# A nanobody against a HIT family protein

The target was a member of the histidine triad (HIT) family of nucleotide-binding proteins, and the binder was a nanobody (VHH) of 118 residues.

Target sequence: MSGCVFCGIVAGEVPAFTVTDEPDGVAFLDTRPVFKGHVLVVPRTHLVTIADLPAETLPGYFRLVRRIAVAVQSGLGSGGTFVAMNNTVSQSVPHLHTHVVPRTKGDGLRGFFWPRTRYADDDEAKGFAERISAALA

Starting nanobody: EVQLLESGGGEVQPGGSLRLSCAASGFTLSSYNMHWYRQAPGKQREWVSTIGSDGSTAYAESVKGRFTISRDNAKNTLYLQMSSLRAEDTAVYYCARKYIVVRAGTVWGQGTLVTVKP

The predicted pose of the binder on its target:
Amino acid sequence: MSGCVFCGIVAGEVPAFTVTDEPDGVAFLDTRPVFKGHVLVVPRTHLVTIADLPAETLPGYFRLVRRIAVAVQSGLGSGGTFVAMNNTVSQSVPHLHTHVVPRTKGDGLRGFFWPRTRYADDDEAKGFAERISAALA
Amino acid sequence: EVQLLESGGGEVQPGGSLRLSCAASGFTLSSYNMHWYRQAPGKQREWVSTIGSDGSTAYAESVKGRFTISRDNAKNTLYLQMSSLRAEDTAVYYCARKYIVVRAGTVWGQGTLVTVKP
């Protein structure tokens, strides 16, 4: 895909610190990491969000994500990992990528979960659950 | 020195077949993930197929079902069997080995031209 930096990395035209380059995808370091060792895992095809992943490619892609999370923890000696993706909102590069971020106790990433809200009552929560459940394919 | 040499390109009619070869020297091909790429005139290079060191394979959606990546470890050679060729498959085809850990590490061959005549 012309103009996509991640397609350029997959094609070998844009340099990156590649962790692995496999049939199931490519993993490389984020150039502006949340914490050092922050890896991005991308599919080889230009897909934009999780909704675009073909069903037959899901197991291989997420097996690679799992392997990267294990390797980040064992290889860097981190206490754990944070694994996430942005789909459309806050997705600065519109080529699907999974963040695998090394975590240590006290590293300060807990703010991700702090903008919390509350349901007014059980009926409001039920309404959200029903709408989501009805939309499942 | 690590080198890759493609061959097998040529002219073919639509619906025809070609087999591309990539002879590797300076390394054991089966120890690495190996790739085919192509570049049509005026377009960016695009990924075509990958064979993993474990033998697993993957294909770009545009070629899935028509192209087969394989290797012959005894000959240290990578292959791309192309069938049901279309005009949009016209491109220079490259085999590649990507170095990991280093920032700018891909070994490319010289390329072999495939032309699908209208």
């Amino acid at each position: 895909m012309s103009g996509c930096v991640f397609c350029g990395i997959v094609a070998g035209e844009v340099p990156a610190f590649t962790v692995t380059d496999e049939p199931d995808g490519v993993a490389f370091l984020d150039t502006r990491p949340v914490f050092k060792g922050h890896v991005l895992v991308v599919p080889r095809t230009h897909l934009v969000t999780i909704a675009d992943l073909p069903a037959e490619t899901l197991p291989g892609y997420f097996r690679l994500v799992r392997r990267i999370a294990v390797a980040v923890q064992s290889g860097l000696g981190s206490g754990g990992t944070f694994v996430a993706m942005n789909n459309t909102v806050s997705q600065s590069v519109p080529h699907l990528h999974t963040h695998v971020v090394p975590r240590t106790k006290g590293d300060g990433l807990r703010g991700f979960f702090w903008p919390r809200t509350r349901y007014a009552d059980d009926d409001e929560a039920k309404g959200f659950a029903e709408r989501i459940s009805a939309a499942l394919a | 020195e690590v080198q890759l040499l493609e061959s097998g390109g040529g002219e073919v009619q639509p619906g025809g077949s070609l087999r591309l070869s990539c002879a590797a020297s300076g390394f054991t091909l089966s120890s690495y993930n190996m790739h085919w790429y192509r570049q049509a005139p005026g377009k960016q290079r695009e990924w075509v197929s990958t064979i993993g060191s474990d033998g697993s394979t993957a294909y770009a959606e545009s070629v899935k079902g028509r192209f087969t990546i394989s290797r012959d470890n005894a000959k240290n050679t990578l292959y791309l069997q192309m069938s049901s060729l279309r005009a949009e498959d016209t491109a220079v085809y490259y085999c590649a080995r990507k170095y990991i850990v280093v920032r700018a590490g891909t070994v490319w061959g010289q390329g072999t031209l495939v032309t699908v005549k209208p």

The site lay mainly near the target's amino terminus. It ran from a helix bearing Ile9, Val10 and Ala11, through a loop from Gly12 to Thr18, into a strand from Val19 to Glu22, and took in Pro23 and Arg44 in nearby loops. Numbering is sequential along each chain and follows no antibody convention.

All structures and binding effects described here were computed, and none was measured in an experiment. Each variant carried a substitution in the nanobody and was compared with the parent, meaning the best design up to that point.

## 1. K98R

Lys98, in the binder's third complementarity-determining region (CDR3), was replaced by arginine. Its contacts were unknown, because the starting nanobody could not be placed reliably on the target. Predicted engagement with the target strengthened, and the variant became the parent.

Arg98 formed a salt bridge with target Asp21, lay against Thr18 and Asp21, and hydrogen-bonded to the backbone of Ile9 and Val10. Its broad guanidinium group probably helped by reaching the acid and the end of the helix at once.

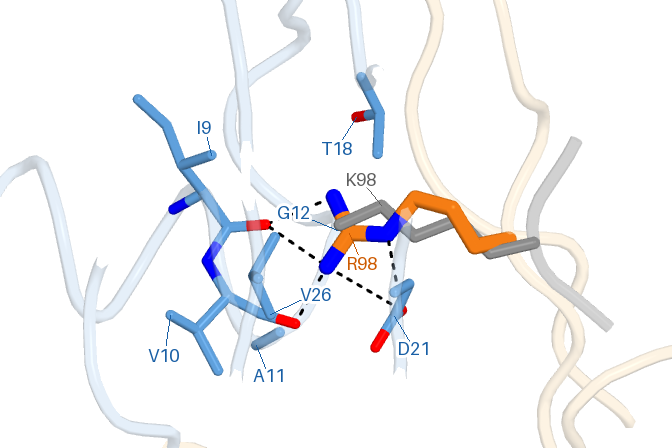
K98R beside target Ile9, Val10, Thr18 and Asp21, with the old side chain in gray, the new one in orange and target residues in blue. Each close-up shows one of several predicted models, with close polar atoms joined by dashes; the text goes by what most predictions agree on, which may be fewer bonds.

## 2. R103Y

Tyrosine replaced CDR3 Arg103, which rested along target Pro15, Ala16 and Phe17. By the model's reckoning, the variant was a far weaker binder than the parent, and arginine was kept.

No dependable binding geometry emerged. A rigid ring may have been unable to follow this loop as the flexible arginine chain did.

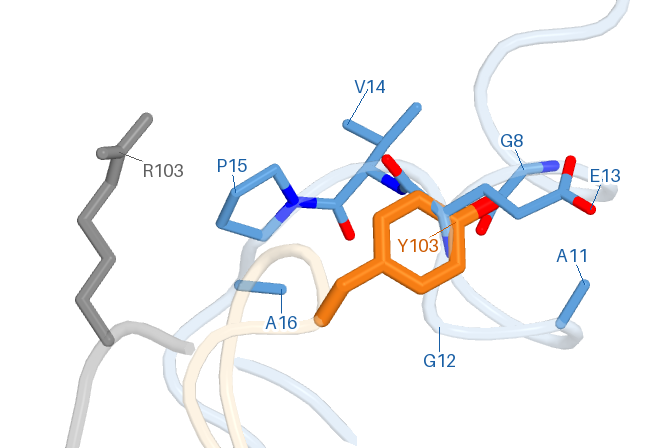
R103Y laid onto the parent's pose, near target Gly12, Glu13, Pro15 and Ala16.

## 3. R103W

The binder's Arg103, lying over target Pro15 to Phe17, was next exchanged for tryptophan. With R103W, the nanobody ranked far below the parent in predicted binding, and the substitution was dropped.

The complex was too uncertain for contacts to be assigned. Aromatic rings often stack well on proline, but both aromatic variants suggested that the nearby target Pro15 could not make up for the loss of arginine's shape or charge.

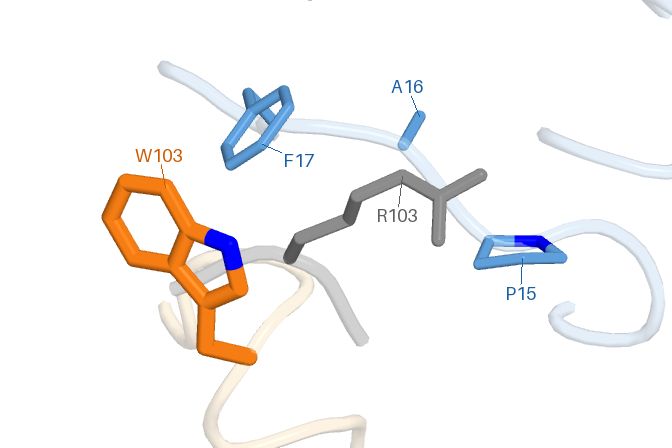
R103W with target Pro15, Ala16 and Phe17.

## 4. T50Q

In the binder's CDR2, Thr50 touched target Pro23 and hydrogen-bonded to Arg44. Changing it to glutamine seemed to hurt modelled binding severely, so the parent stood.

The variant had no well-defined placement. Glutamine can also form hydrogen bonds, but it holds its polar group farther from the backbone and perhaps overshot a space that suited threonine.

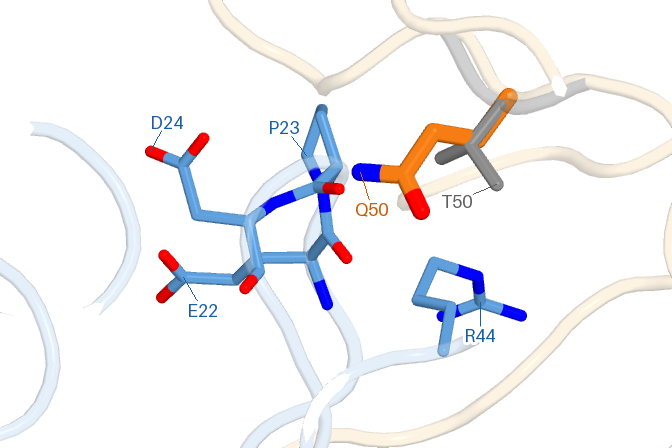
T50Q superimposed on the parent's pose, with target Glu22, Pro23, Asp24 and Arg44.

## 5. G105D

Aspartate was placed at CDR3 Gly105, which only grazed target Gly12 and Pro15. The prediction was that G105D made the nanobody bind far worse, and glycine was retained.

The model did not settle on a complex. Glycine's sparse contacts did not explain so large a loss, although tight space, a special backbone conformation or the cost of burying a charge could have contributed.

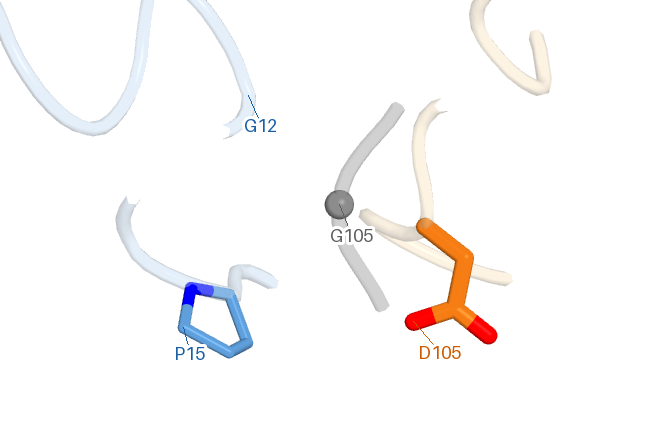
G105D laid onto the parent's pose beside target Gly12 and Pro15.

## 6. G105H

The same binder glycine, at the edge of target Gly12 and Pro15, was changed to histidine. The variant's computed engagement weakened, though less steeply than with aspartate, and it was set aside.

Its orientation on the target was also uncertain. Losses with both an acidic and a largely neutral residue suggested that added bulk was unwelcome, with negative charge possibly a further penalty.

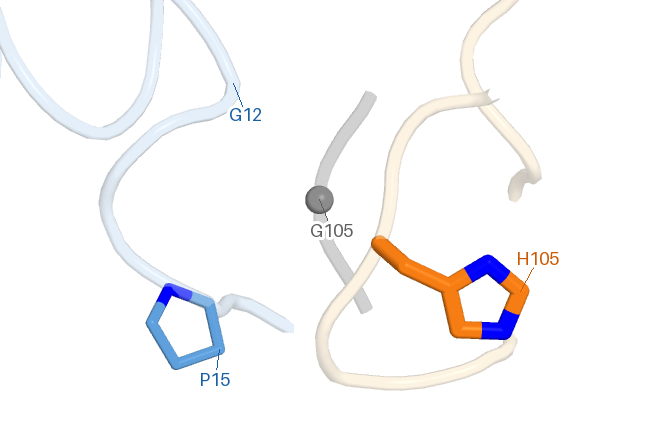
G105H with target Gly12 and Pro15.

## 7. A58I

Isoleucine replaced CDR2 Ala58, which sat against target Pro23. The model judged this variant a much weaker binder than the parent, and alanine stayed.

No trustworthy arrangement was found. A larger hydrophobic group helps when it has a cavity to fill, but alanine already reached the proline, and a branched side chain may have pushed the surfaces apart.

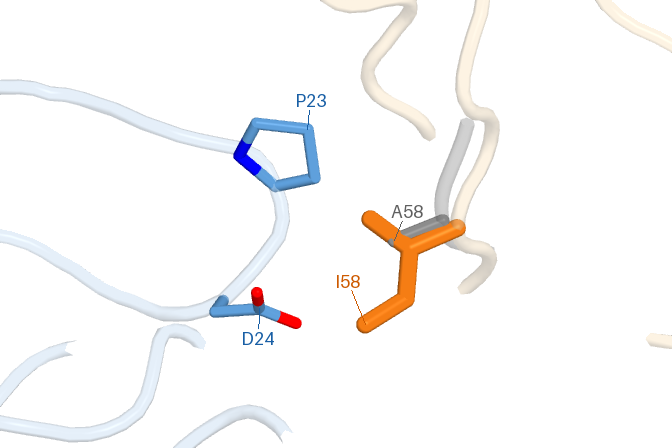
A58I near target Pro23 and Asp24.

## 8. R103T

Threonine was substituted for the binder's Arg103, the residue spanning target Pro15, Ala16 and Phe17. With R103T, expected binding fell far below that of the parent, which was retained.

The variant could not be positioned with confidence. Since a small residue fared as poorly as the aromatics, excess bulk could not be the whole explanation. Arginine's combination of reach, flexibility and positive charge was the likelier requirement.

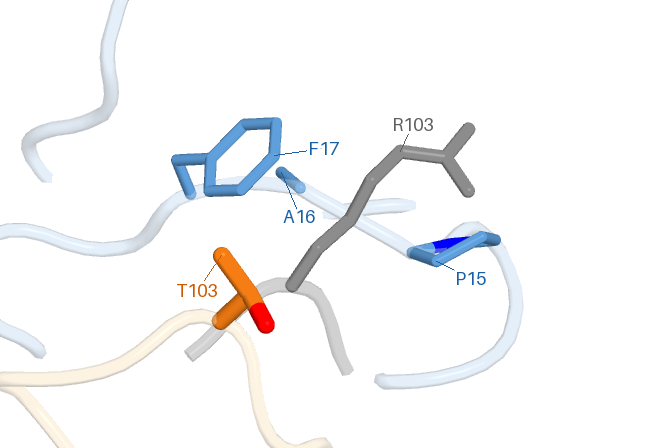
R103T alongside target Pro15, Ala16 and Phe17.

## 9. R98H

Histidine replaced the binder's Arg98, which linked target Asp21 to the backbone of Ile9 and Val10. The change appeared to do great harm to predicted binding and was not carried forward.

No reliable contacts could be read from the model. Histidine is shorter than arginine and mostly uncharged at neutral pH, so it probably could neither sustain the salt bridge nor span the distance to the helix.

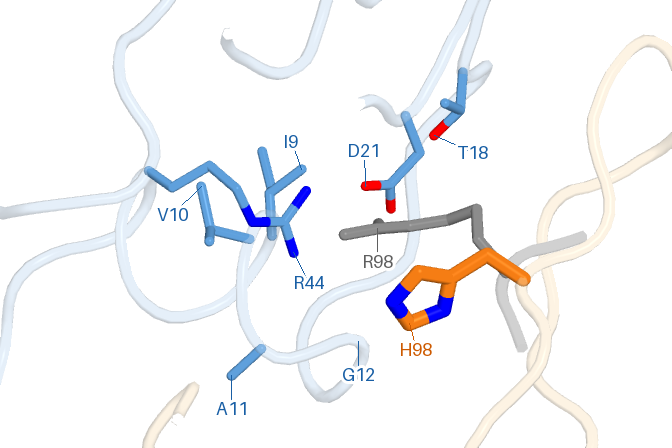
R98H among target Ile9, Val10, Thr18, Asp21 and Arg44.

## 10. I100T

CDR3 Ile100, which leaned on target Thr18 and Thr20, was changed to threonine. In the calculation, I100T made the nanobody bind much less well, and isoleucine was kept.

The binding mode became uncertain. Threonine preserves isoleucine's branching but is smaller and more polar, which suggested that the target's threonines were better covered by a substantial nonpolar surface.

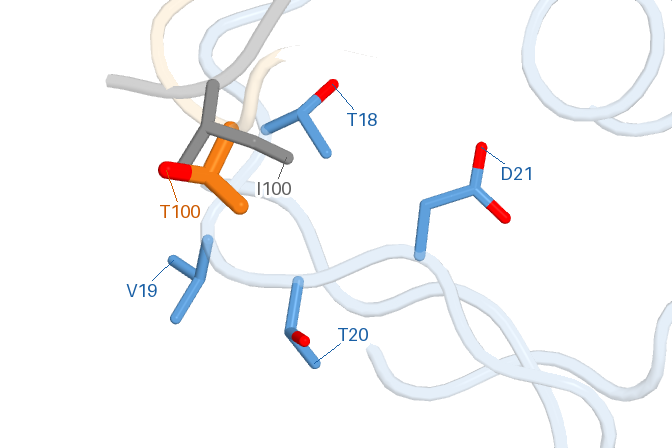
I100T beside target Thr18, Val19, Thr20 and Asp21.

## 11. G52D

Aspartate replaced CDR2 Gly52, which made only glancing contact with target Pro23. Modelled engagement faded sharply, and the parent was unchanged.

No convincing complex was obtained. Target Pro23 is flanked by Glu22 and Asp24, so a new carboxylate may have been repelled. Simple crowding was also possible, and this variant could not separate the two effects.

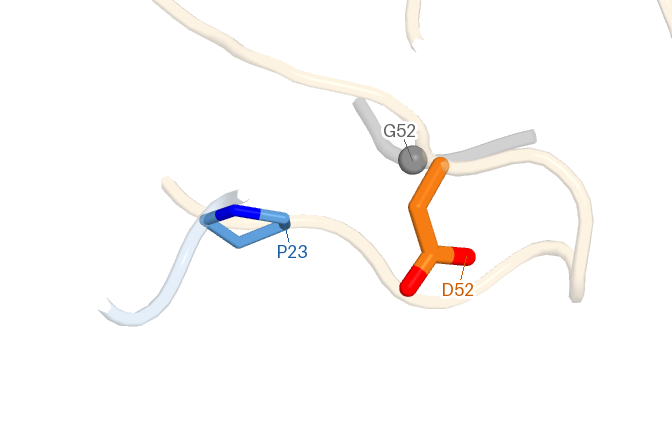
G52D next to target Pro23.

## 12. T50E

The binder's Thr50, in contact with target Pro23 and hydrogen-bonded to Arg44, was changed to glutamate. By the model's estimate, the result was a far poorer binder than the parent, and threonine remained.

With the placement unresolved, there was no evidence of a salt bridge to target Arg44. Glutamate and glutamine have similar lengths and both lost heavily, pointing to size or shape more than charge.

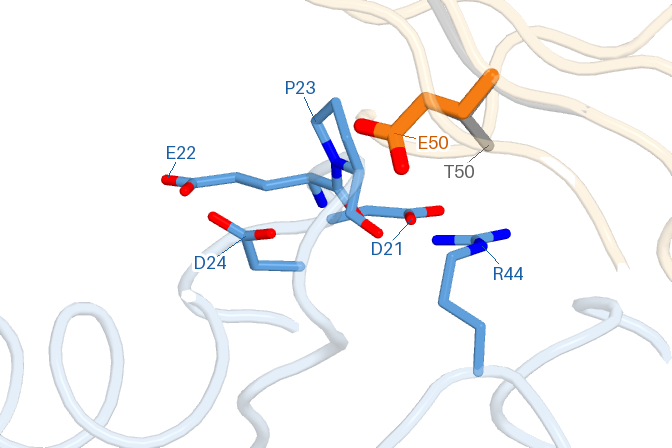
T50E superimposed on the parent's pose, with target Asp21, Glu22, Pro23, Asp24 and Arg44.

## 13. T106F

Phenylalanine replaced CDR3 Thr106, whose backbone hydrogen-bonded to that of target Gly12. With T106F, the nanobody ranked far above the parent in predicted binding, and K98R+T106F became the new parent.

Phe106 lay against target Ala11 and Gly12, and the backbone hydrogen bond was no longer seen. Such small residues leave a shallow, accessible surface where the helix ends. Covering it with a flat ring probably gained more than the hydrogen bond had supplied.

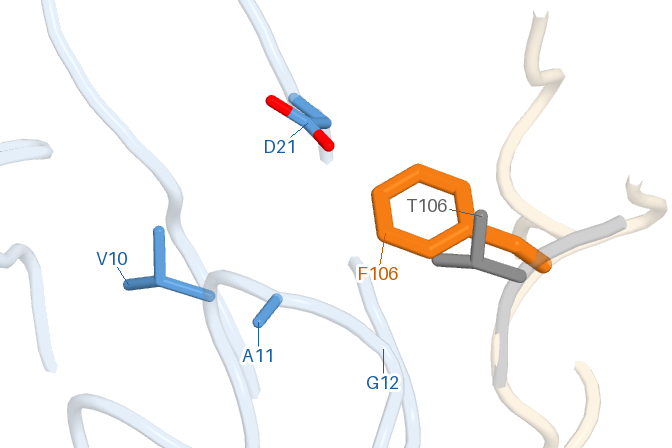
T106F with target Val10, Ala11, Gly12 and Asp21.

## 14. R98S

Serine replaced the binder's Arg98, which in this parent touched target Val10 and Thr18, paired with Asp21 and hydrogen-bonded to the helix backbone. The change seemed to hurt computed binding greatly, and arginine was retained.

Ser98 still touched target Asp21 and hydrogen-bonded to it, but the salt bridge and the bonds to Ile9 and Val10 were gone. A backbone hydrogen bond between binder Ala104 and target Ala16 also disappeared, suggesting that arginine helped to seat the rest of CDR3.

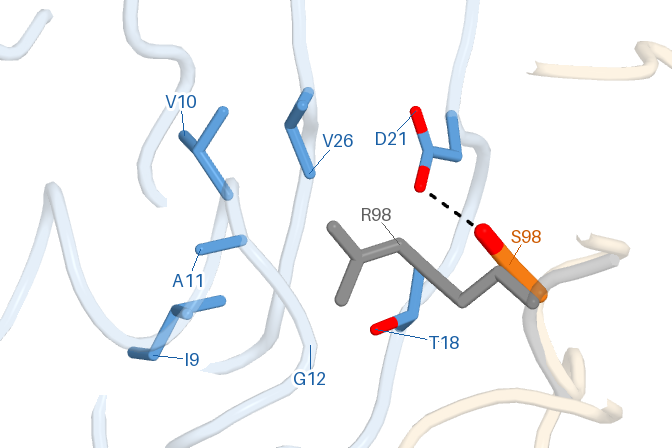
R98S near target Ile9, Val10, Thr18 and Asp21.

## 15. F106S

The binder's Phe106, covering target Ala11 and Gly12, was changed to serine. F106S was predicted to make binding far worse, so phenylalanine stayed.

The nanobody no longer had a clear position on the target. Both serine and threonine were thus much inferior to phenylalanine here, consistent with a patch that rewarded broad nonpolar contact more than a small hydroxyl-bearing side chain.

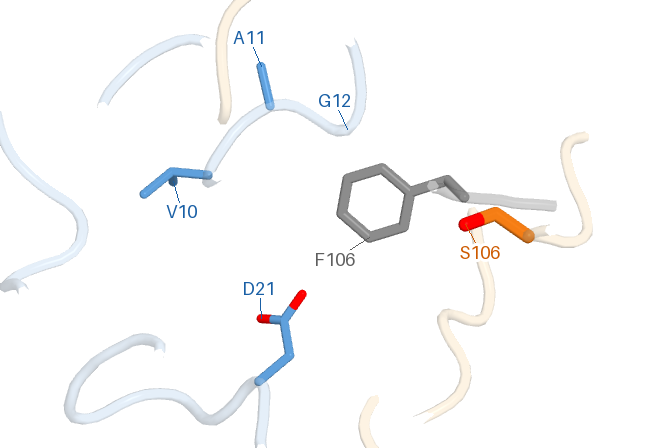
F106S beside target Val10, Ala11, Gly12 and Asp21.

## 16. Y99I

Isoleucine replaced CDR3 Tyr99, which only brushed target Thr18. The variant's expected engagement increased, and K98R+Y99I+T106F became the parent.

Ile99 made no persistent contact with the target, so the interface did not explain the gain. One possibility was that a beta-branched residue favored an extended backbone and steadied its binder neighbors, Arg98 and Ile100.

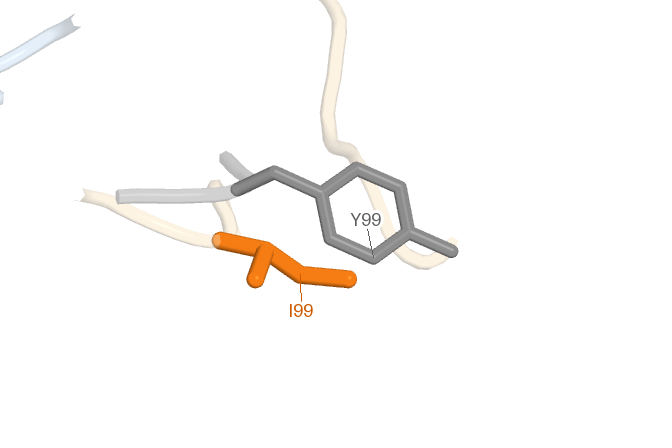
Y99I, with no target residue close enough to be drawn.

## 17. R98K

The binder's Arg98, still joining target Asp21 to the backbone of Ile9 and Val10, was returned to lysine. The model rated this variant a weaker binder than the parent, and arginine was kept.

Lys98 preserved the salt bridge and the contacts with target Thr18 and Asp21, but lacked the backbone hydrogen bonds. Binder His35 also lost its hydrogen bond to target Asp21, and binder Arg103 its contact with target Ala16. Positive charge therefore appeared to supply only part of arginine's contribution.

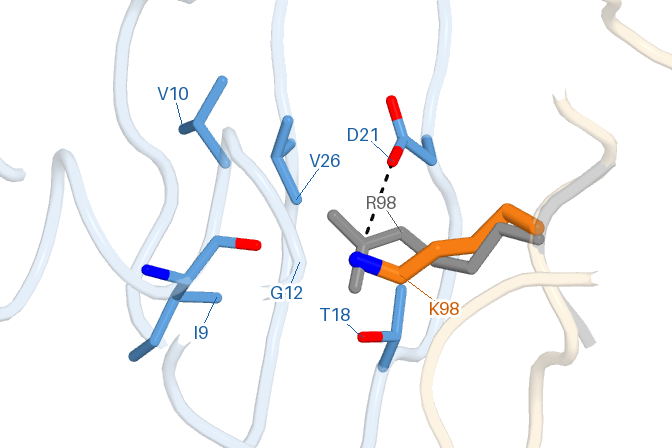
R98K with target Ile9, Val10, Thr18 and Asp21.

## 18. V101Q

Glutamine replaced CDR3 Val101, which shared a backbone hydrogen bond with target Thr18. With V101Q, the nanobody ranked about level with the parent in predicted binding, and the substitution was not adopted.

Gln101 made the same bond. Because the interaction used only main-chain atoms, it was presumably indifferent to this exchange of side chains.

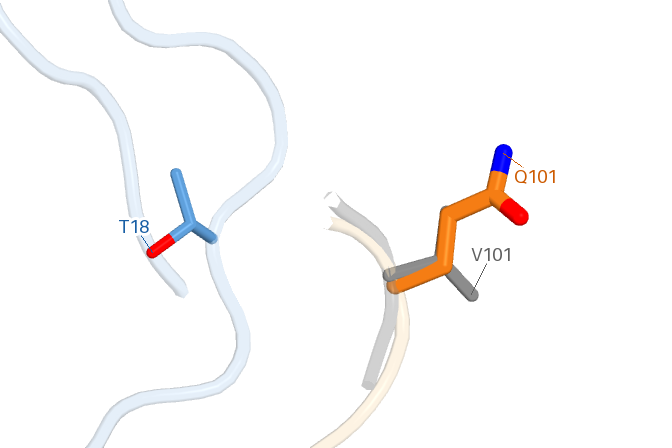
V101Q beside target Thr18.

## The final design and the target's preferences

The best design of the series was K98R+Y99I+T106F. It was predicted to bind far better than the starting nanobody, although its interface was modelled with only moderate confidence.

Final nanobody: EVQLLESGGGEVQPGGSLRLSCAASGFTLSSYNMHWYRQAPGKQREWVSTIGSDGSTAYAESVKGRFTISRDNAKNTLYLQMSSLRAEDTAVYYCARRIIVVRAGFVWGQGTLVTVKP

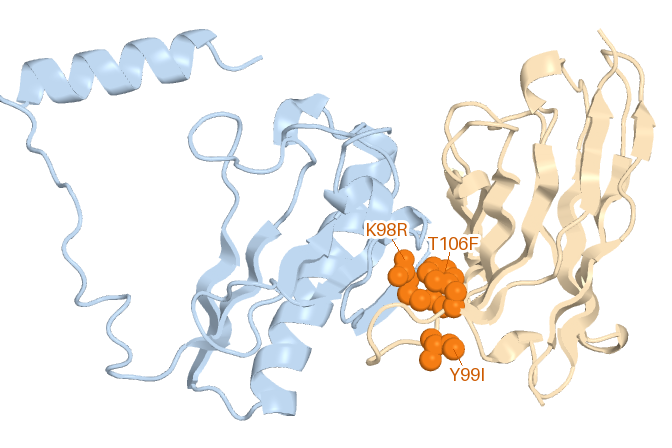
The whole final complex, with the target in pale blue, the binder in pale orange and the side chains that differ from the start as orange spheres.

Several binder residues that were never varied also contributed contacts. In CDR1, Asn33 hydrogen-bonded to the backbone of target Asp21, and His35 bonded to the same residue. Framework Tyr37 hydrogen-bonded to target Arg44 and the Val10 backbone, while framework Gln44 and Trp47 touched target Ser2 and Arg44, respectively.

The predictions favored an interface carried by CDR3. They preferred arginine at binder position 98 to join target Asp21 to the helix backbone, a nonpolar isoleucine at 100 against target Thr18, arginine at 103 along target Pro15 to Phe17, and phenylalanine at 106 over target Gly12. Isoleucine was preferred to tyrosine at 99, apparently for an indirect reason, while position 101 bonded through its backbone and accepted valine or glutamine.

Elsewhere the predictions favored small binder residues: Thr50, Gly52 and Ala58 around target Pro23, and Gly105 beside target Gly12 and Pro15. They argued against adding bulk or acidic groups at those positions, replacing either interface arginine, or exchanging the nonpolar side chains at 100 and 106 for small polar ones.